Designing a minibinder against a PqqD family protein

The target is a PqqD family protein: MYEVSTGVRSTRNEDGGIVLDIDHGQMFRLNPVGALILESLAKGSTETEIAKEISRQYSISEEMAAADVREFLGSLEQHKLVRAQQREKVS

The starting binder has 67 residues: SLIEELIKFVKKFLKRPGGPPAIEPIVGNEGIEFLLPNLSKEDLEELIKRIEEVMKEEEEKKKKKKQ

This is the structural model for those sequences.
Amino acid sequence: MYEVSTGVRSTRNEDGGIVLDIDHGQMFRLNPVGALILESLAKGSTETEIAKEISRQYSISEEMAAADVREFLGSLEQHKLVRAQQREKVS
Amino acid sequence: SLIEELIKFVKKFLKRPGGPPAIEPIVGNEGIEFLLPNLSKEDLEELIKRIEEVMKEEEEKKKKKKQ
């Protein structure tokens, strides 16, 4: 499960989003699906909840949405915009 | 100002043709990574607000052209 890095700020509209990575001094552009995924993560949604929202909003299967979410989160992690949860649920 | 320079990059990026990938860096002058960390909290909030305004303007222009 991923969470948004603390130095990351973002905003979005129907056409996509802009992400600011304050700690690394970078800016990114997201497509509409990516922007929704990042915003939902920031609100605390699970990957399953995000996939359902993507499926509904973009009229794709939940299976396709889940795959897209997983792939996108991997890309966000590569750019250090999210990180894998550090077992907060265990503590 | 720094915010105005950053907004210029955002506007140029939003005008690019072709669909975006899921995520791509906004490529500009190498100075972007120095500009963002130097923003105060207040300037950062202003930058975000200005980006939202620019994105709304582009969305509105896109809808009008389709009509």

The site spans the target's strands, their loops and an adjoining helix. A short binder strand pairs with the target backbone around Arg29, setting binder Ile23 among target Phe28, Leu30 and Phe72. The binder's helices cover target Ile18, Leu20 and Met27 and run alongside target Arg9 through Asp15.

All structures and binding outcomes here are computed predictions, not measurements. Every change is made to the binder, starting from the baseline, meaning the best design so far, and only improvements are carried forward.

Q: How is a design with valine 10 to glutamate, glutamate 24 to methionine, leucine 44 to isoleucine and glutamate 45 to arginine predicted to fare against the baseline?

A: It fares worse. Binder Val10 rests against target Ile18, and binder Glu45 forms a salt bridge with target Arg9. Charging the first contact and reversing the second could both hurt, but no reliable structure confirms this.

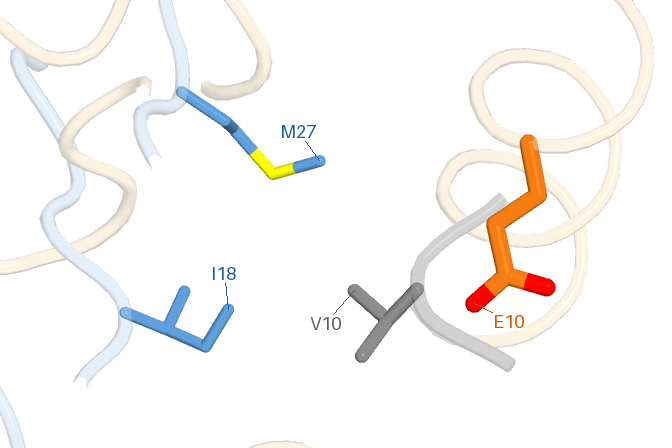
Valine 10 to glutamate, overlaid on the baseline pose near target Ile18 and Met27, with the old side chain gray, the new orange and target residues blue. The close-ups each come from a single predicted structure, whose polar contacts are dashed; some don't hold up in repeat predictions, and the text doesn't count them.

Q: Do proline 21 to leucine and glutamate 59 to aspartate improve predicted binding?

A: No, it is about the same. Binder Pro21 only grazes target Asn31, and aspartate retains the negative charge that binder Glu59 holds near target Glu14. The new pose is uncertain.

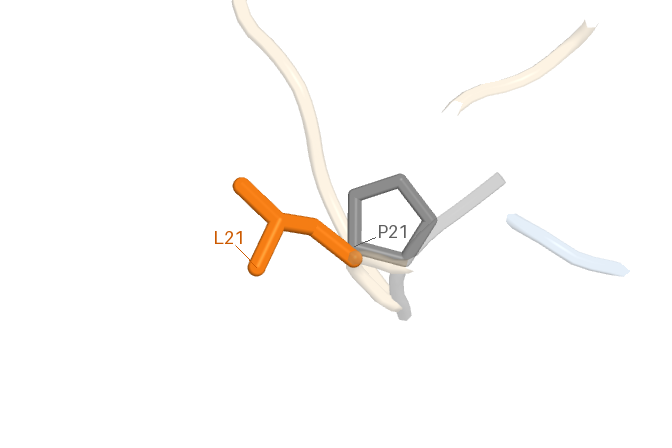
Proline 21 to leucine, with no target residue close enough to draw.

Q: What would you expect from leucine 44 to tyrosine and lysine 56 to arginine?

A: Essentially no change in predicted binding. The tyrosine keeps leucine's contact with target Ile22 and also reaches Leu20, without evident benefit. Binder position 56 makes no lasting contact either way.

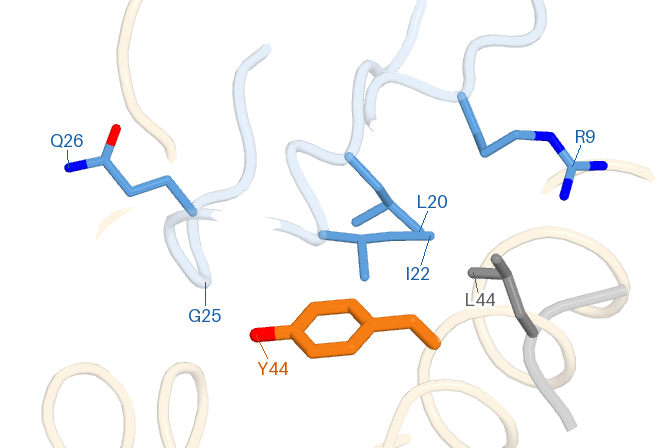
Leucine 44 to tyrosine near target Leu20 and Ile22.

Q: With glycine 18 to methionine and glutamate 52 to arginine, is the target predicted to be bound more firmly?

A: Yes, more firmly, and this becomes the baseline. Methionine gives a binder loop a nonpolar side chain that reaches target Pro32 and Tyr58. Binder Arg52 stays against target Thr11 and adds a hydrogen bond to the target's Ser10 backbone. Either change could supply the gain.

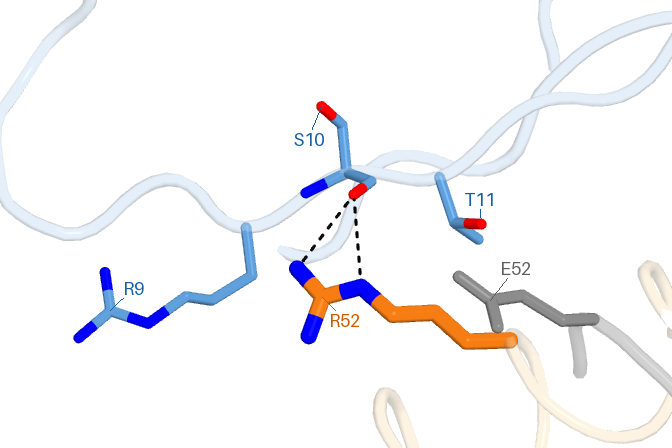
Glutamate 52 to arginine beside target Arg9, Ser10 and Thr11.

Q: Do isoleucine 48 to valine and glutamate 59 to valine leave predicted binding better or worse?

A: Worse. Binder Ile48 lies against target Arg9, Ser10 and Leu20, while binder Glu59 hydrogen-bonds to the target's Glu14 backbone. Valine would fill less space at 48 and lack that side-chain bond at 59, though the resulting arrangement is unclear.

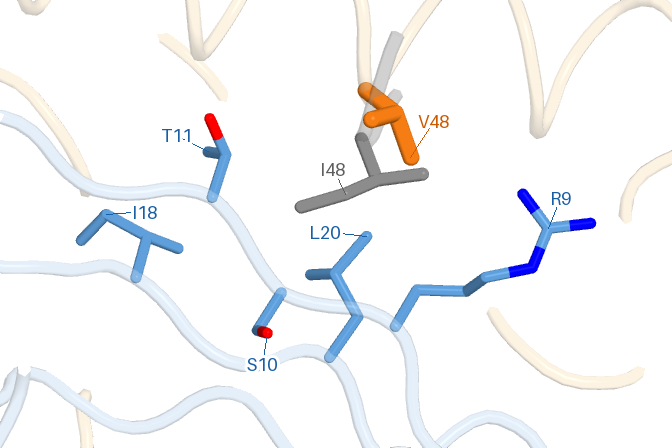
Isoleucine 48 to valine near target Arg9, Ser10 and Leu20.

Q: How do leucine 44 to tyrosine and glutamate 59 to serine fare in the prediction?

A: They fare worse. Binder Leu44 already touches target Leu20 and Ile22, and serine may fall short of target Asn13 and Glu14. Tyrosine was tolerated earlier, but on another baseline, so without a dependable pose the cause stays open.

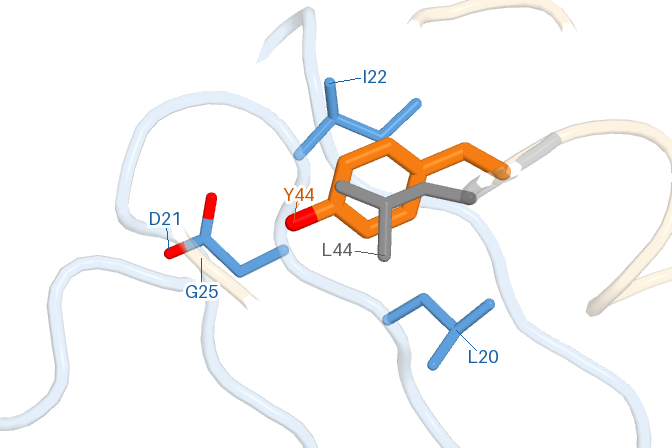
Leucine 44 to tyrosine beside target Leu20, Asp21 and Ile22.

Q: Do lysine 15 to arginine, isoleucine 23 to arginine, glutamate 45 to serine and leucine 47 to tyrosine improve modelled binding?

A: No, they bring a large regression and no trustworthy pose. Binder Ile23 occupies a hydrophobic patch of target Phe28, Leu30, Phe72 and Leu76, probably a poor home for a charge. Losing the salt bridge to target Arg9, or crowding target Leu20 and Met27 with tyrosine, may contribute.

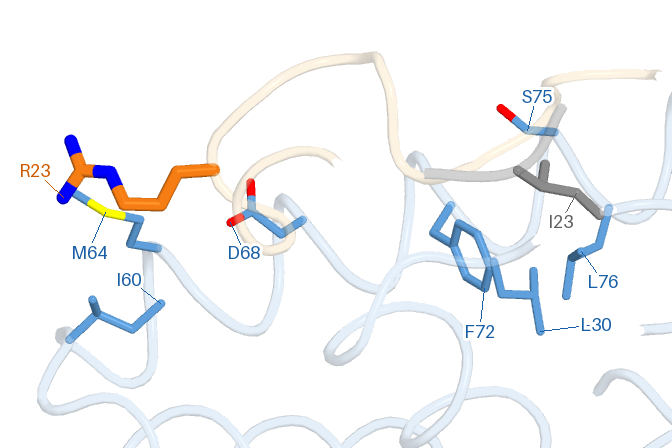
Isoleucine 23 to arginine, overlaid on the baseline pose near target Leu30, Phe72 and Leu76.

Q: What would you anticipate from alanine 22 to methionine and isoleucine 23 to glutamine?

A: A predicted decline. Glutamine is uncharged but still polar, so it may suit the same patch poorly. Methionine could also disturb binder Ala22's backbone bonding to target Asn31. The structure is too uncertain to say.

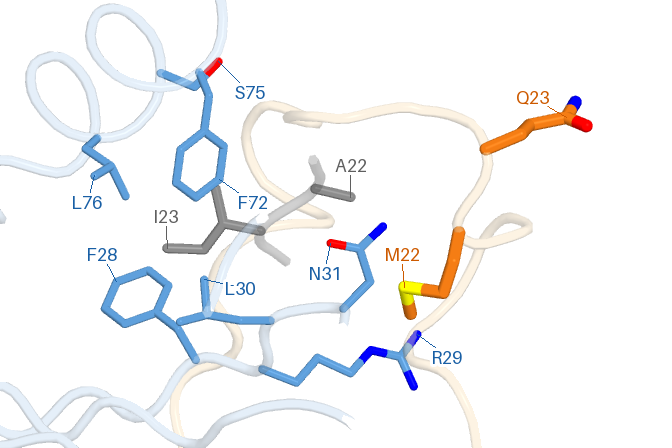
Alanine 22 to methionine and isoleucine 23 to glutamine, overlaid on the baseline pose near target Phe28, Asn31 and Phe72.

Q: Are glutamate 24 to glutamine, proline 25 to arginine and valine 27 to phenylalanine expected to hold the target more firmly?

A: No, about as firmly. Binder Gln24 gives up a salt bridge to target Arg29 but keeps the backbone hydrogen bond, suggesting that the charge is dispensable. Binder Arg25 still meets target Phe28, and the new phenylalanine finds no steady partner.

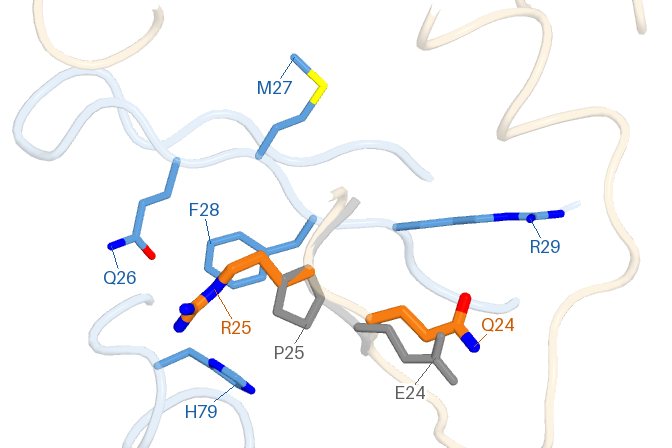
Glutamate 24 to glutamine and proline 25 to arginine near target Phe28, Arg29 and His79.

Q: Is computed binding better or worse with proline 21 to aspartate, glycine 28 to leucine and methionine 55 to leucine?

A: Better, and all three join the baseline. Binder Leu28 gains contact with target Met27, and binder Leu55 reaches target Ile18 while keeping its backbone bond to target Asn13. The backbones of binder Leu14 and Arg16 now bond to target Arg29. These gains may outweigh the proline's lost contacts, including target Val33 and Phe72.

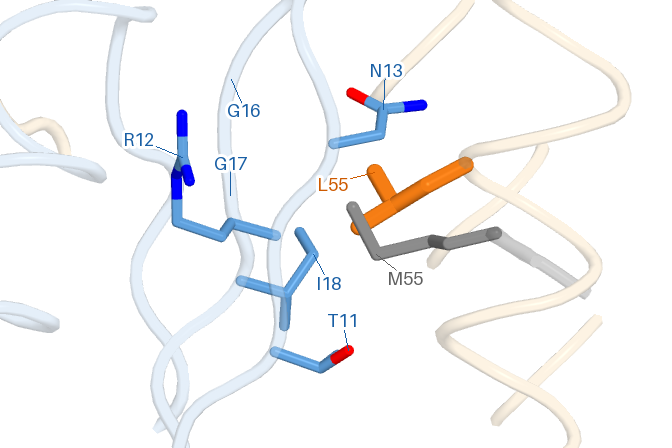
Methionine 55 to leucine near target Thr11, Asn13 and Ile18.

Q: How are isoleucine 23 to arginine and lysine 56 to asparagine predicted to fare?

A: They fare worse. Binder Arg23 leaves the hydrophobic patch and only brushes target residues such as Met64 and Asp68. The binder shifts, losing backbone pairing with target Arg29 and Asn31. Binder position 56 has little contact to lose, so arginine is the likelier cause.

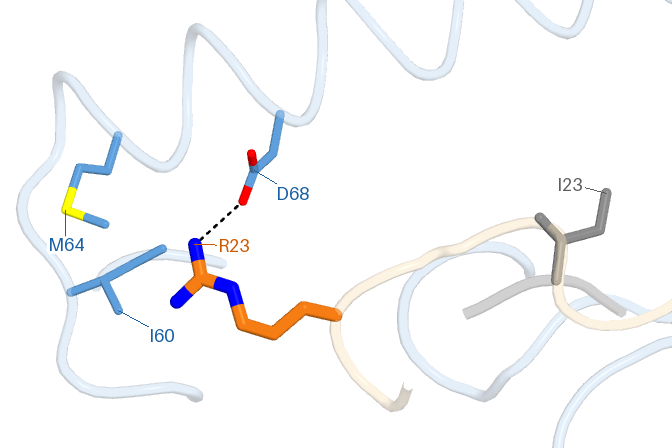
Isoleucine 23 to arginine near target Ile60, Met64 and Asp68, with the old binder overlaid on the new pose.

Q: Do alanine 22 to glycine and isoleucine 26 to lysine represent a predicted improvement?

A: No, a regression. Both positions keep their backbone hydrogen bonds, but glycine loses contact with target Phe72, and lysine loses isoleucine's fit against target Met27, Phe28 and Arg29. Backbone pairing apparently needs nonpolar support.

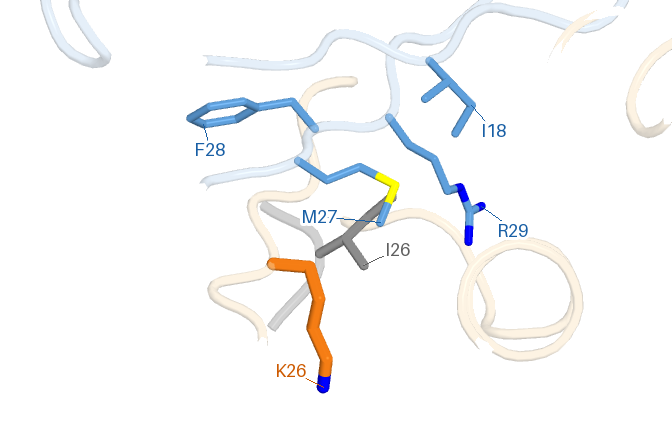
Isoleucine 26 to lysine beside target Met27, Phe28 and Arg29.

Q: What would you expect from isoleucine 26 to lysine, lysine 41 to glutamate and leucine 55 to isoleucine?

A: A decline in modelled binding. Binder Lys26 touches target Gln26 and Phe28 but loses the backbone bond to target Met27. Binder Ile55 moves toward target Gly17, dropping the bond to target Asn13, while binder position 41 remains free. Lysine is suspect because the previous design shares it.

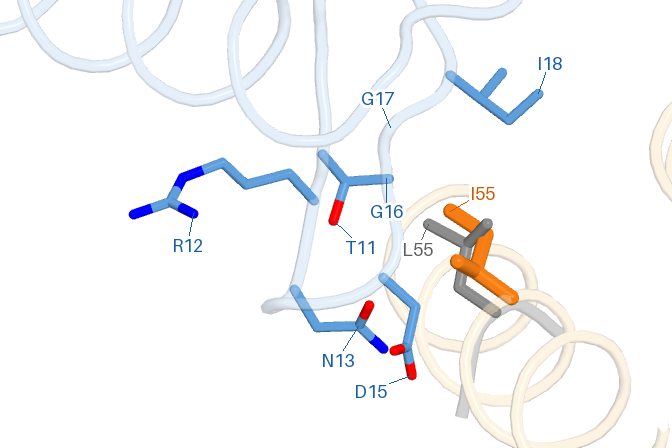
Leucine 55 to isoleucine near target Asn13, Gly17 and Ile18.

Q: Do leucine 6 to lysine, arginine 16 to glutamine, glutamate 33 to alanine and isoleucine 48 to valine leave the target more firmly bound?

A: No, far less firmly in the prediction, with no settled pose. Lysine puts a charge where binder Leu6 meets target Met27, and valine again shortens the side chain beside target Arg9. Both are plausible costs, but neither is separable from the changes near target Arg29 and His24.

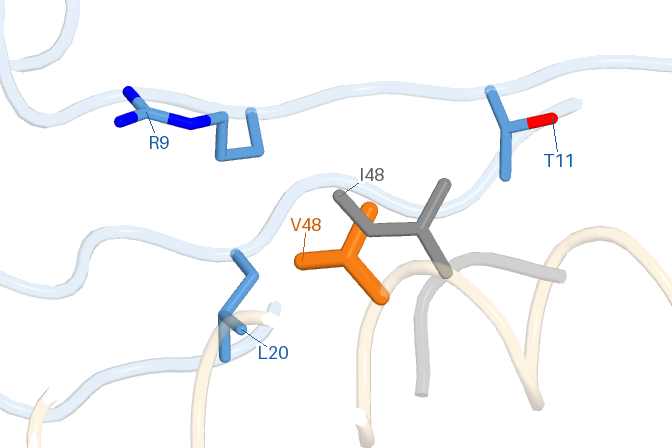
Isoleucine 48 to valine beside target Arg9, Thr11 and Leu20.

Q: Do phenylalanine 13 to tyrosine, leucine 14 to phenylalanine and glutamate 24 to proline make predicted binding better or worse?

A: Far worse. The original residues all engage target Arg29. Proline lacks a backbone amide hydrogen and probably disrupts strand pairing, while the enlarged side chains may crowd that arginine. No reliable structure tests either idea.

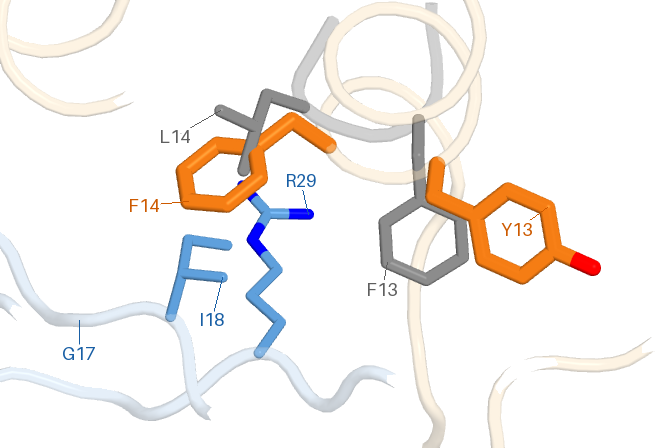
Phenylalanine 13 to tyrosine and leucine 14 to phenylalanine, overlaid on the baseline pose near target Ile18 and Arg29.

Q: How does predicted binding fare with leucine 6 to isoleucine, aspartate 21 to serine, glutamate 24 to phenylalanine and leucine 36 to phenylalanine?

A: It fares far worse. Binder Leu6 meets target Met27, binder Glu24 pairs with target Arg29, and binder Leu36 fits against target Ile22, Gly25 and Gln26. New branching and bulky rings may spoil these fits, although the binder cannot be placed with confidence.

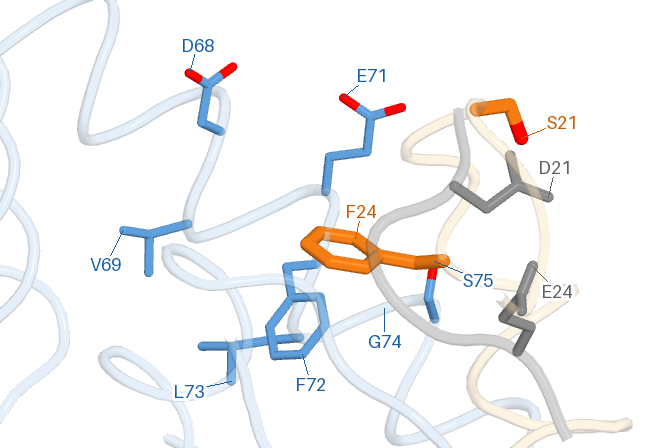
Aspartate 21 to serine and glutamate 24 to phenylalanine, overlaid on the baseline pose with target Asp68, Phe72 and Ser75.

Q: Do lysine 41 to glutamate and leucine 55 to isoleucine improve computed binding?

A: No, it is neither better nor worse. Binder Ile55 lies against target Asn13, Gly17 and Ile18, apparently an adequate substitute for leucine, and binder Glu41 has no steady partner. The same pair fared worse with isoleucine 26 to lysine, which singles out that change as harmful.

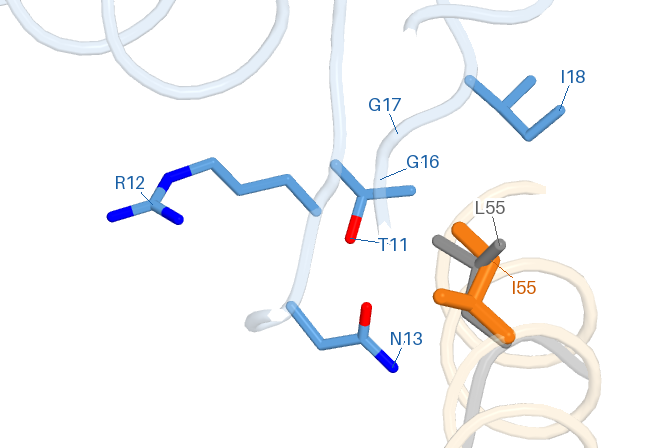
Leucine 55 to isoleucine beside target Asn13, Gly17 and Ile18.

Q: What would you anticipate from glutamate 33 to lysine and glutamate 58 to valine?

A: A predicted improvement, and both enter the baseline. Their own contacts do not explain it: binder Lys33 only skims target Gly25, and binder Val58 makes no lasting contact. Elsewhere, binder Pro37 reaches target Asp23 and binder Glu59 hydrogen-bonds to target Asn13.

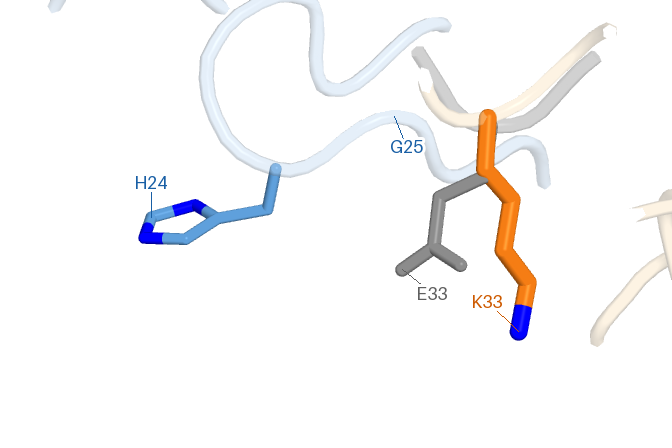
Glutamate 33 to lysine near target His24 and Gly25.

Q: With proline 25 to lysine, proline 37 to lysine, glutamate 59 to alanine and lysine 63 to arginine, is the target predicted to be held more firmly?

A: Yes, more firmly, and all four are kept. Alanine removes a negative charge near target Glu14 and Asp15, and binder Arg63 gains a salt bridge to that glutamate. Binder Lys25 adds contact with target Gln26, while binder Lys37 trades target Asp23 for His24 and Gly25. Better charge matching is a plausible reason, though no change is isolated.

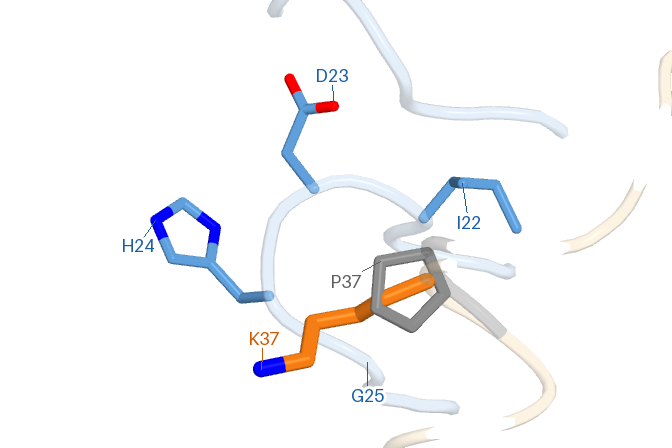
Proline 37 to lysine beside target Asp23, His24 and Gly25.

This last design is the best overall, predicted to bind far better than the start and with a confidently modelled interface: SLIEELIKFVKKFLKRPMGPDAIEKIVLNEGIKFLLKNLSKEDLEELIKRIREVLKEVAEKKRKKKQ

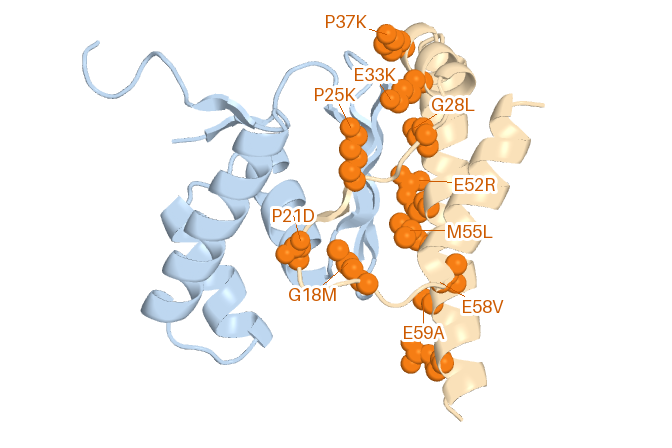
The final complex, with the target pale blue, the binder pale orange and side chains that differ from the start as orange spheres.

The predictions favor a binder whose backbone at positions 22, 24 and 26 pairs with target Asn31, Arg29 and Met27, supported by hydrophobic side chains. Binder Ile23 fills the patch around target Phe28, Leu30 and Phe72, and binder Ile26 lies along the target strand. Nonpolar binder residues at 6, 10, 36, 47, 48 and 55 cover the neighboring surface, though the evidence for them comes from combined changes. Near target Glu14 and Asp15, the favored design has alanine at binder position 59 and arginine at 63. It also retains binder Met18, Leu28 and Arg52, each introduced as part of a predicted gain.

The predictions disfavor polar or charged replacements for binder Ile23, and lysine at 26. More tentatively, they argue against proline at binder position 24, charges at 6 or 10, and shortening the isoleucine at 48.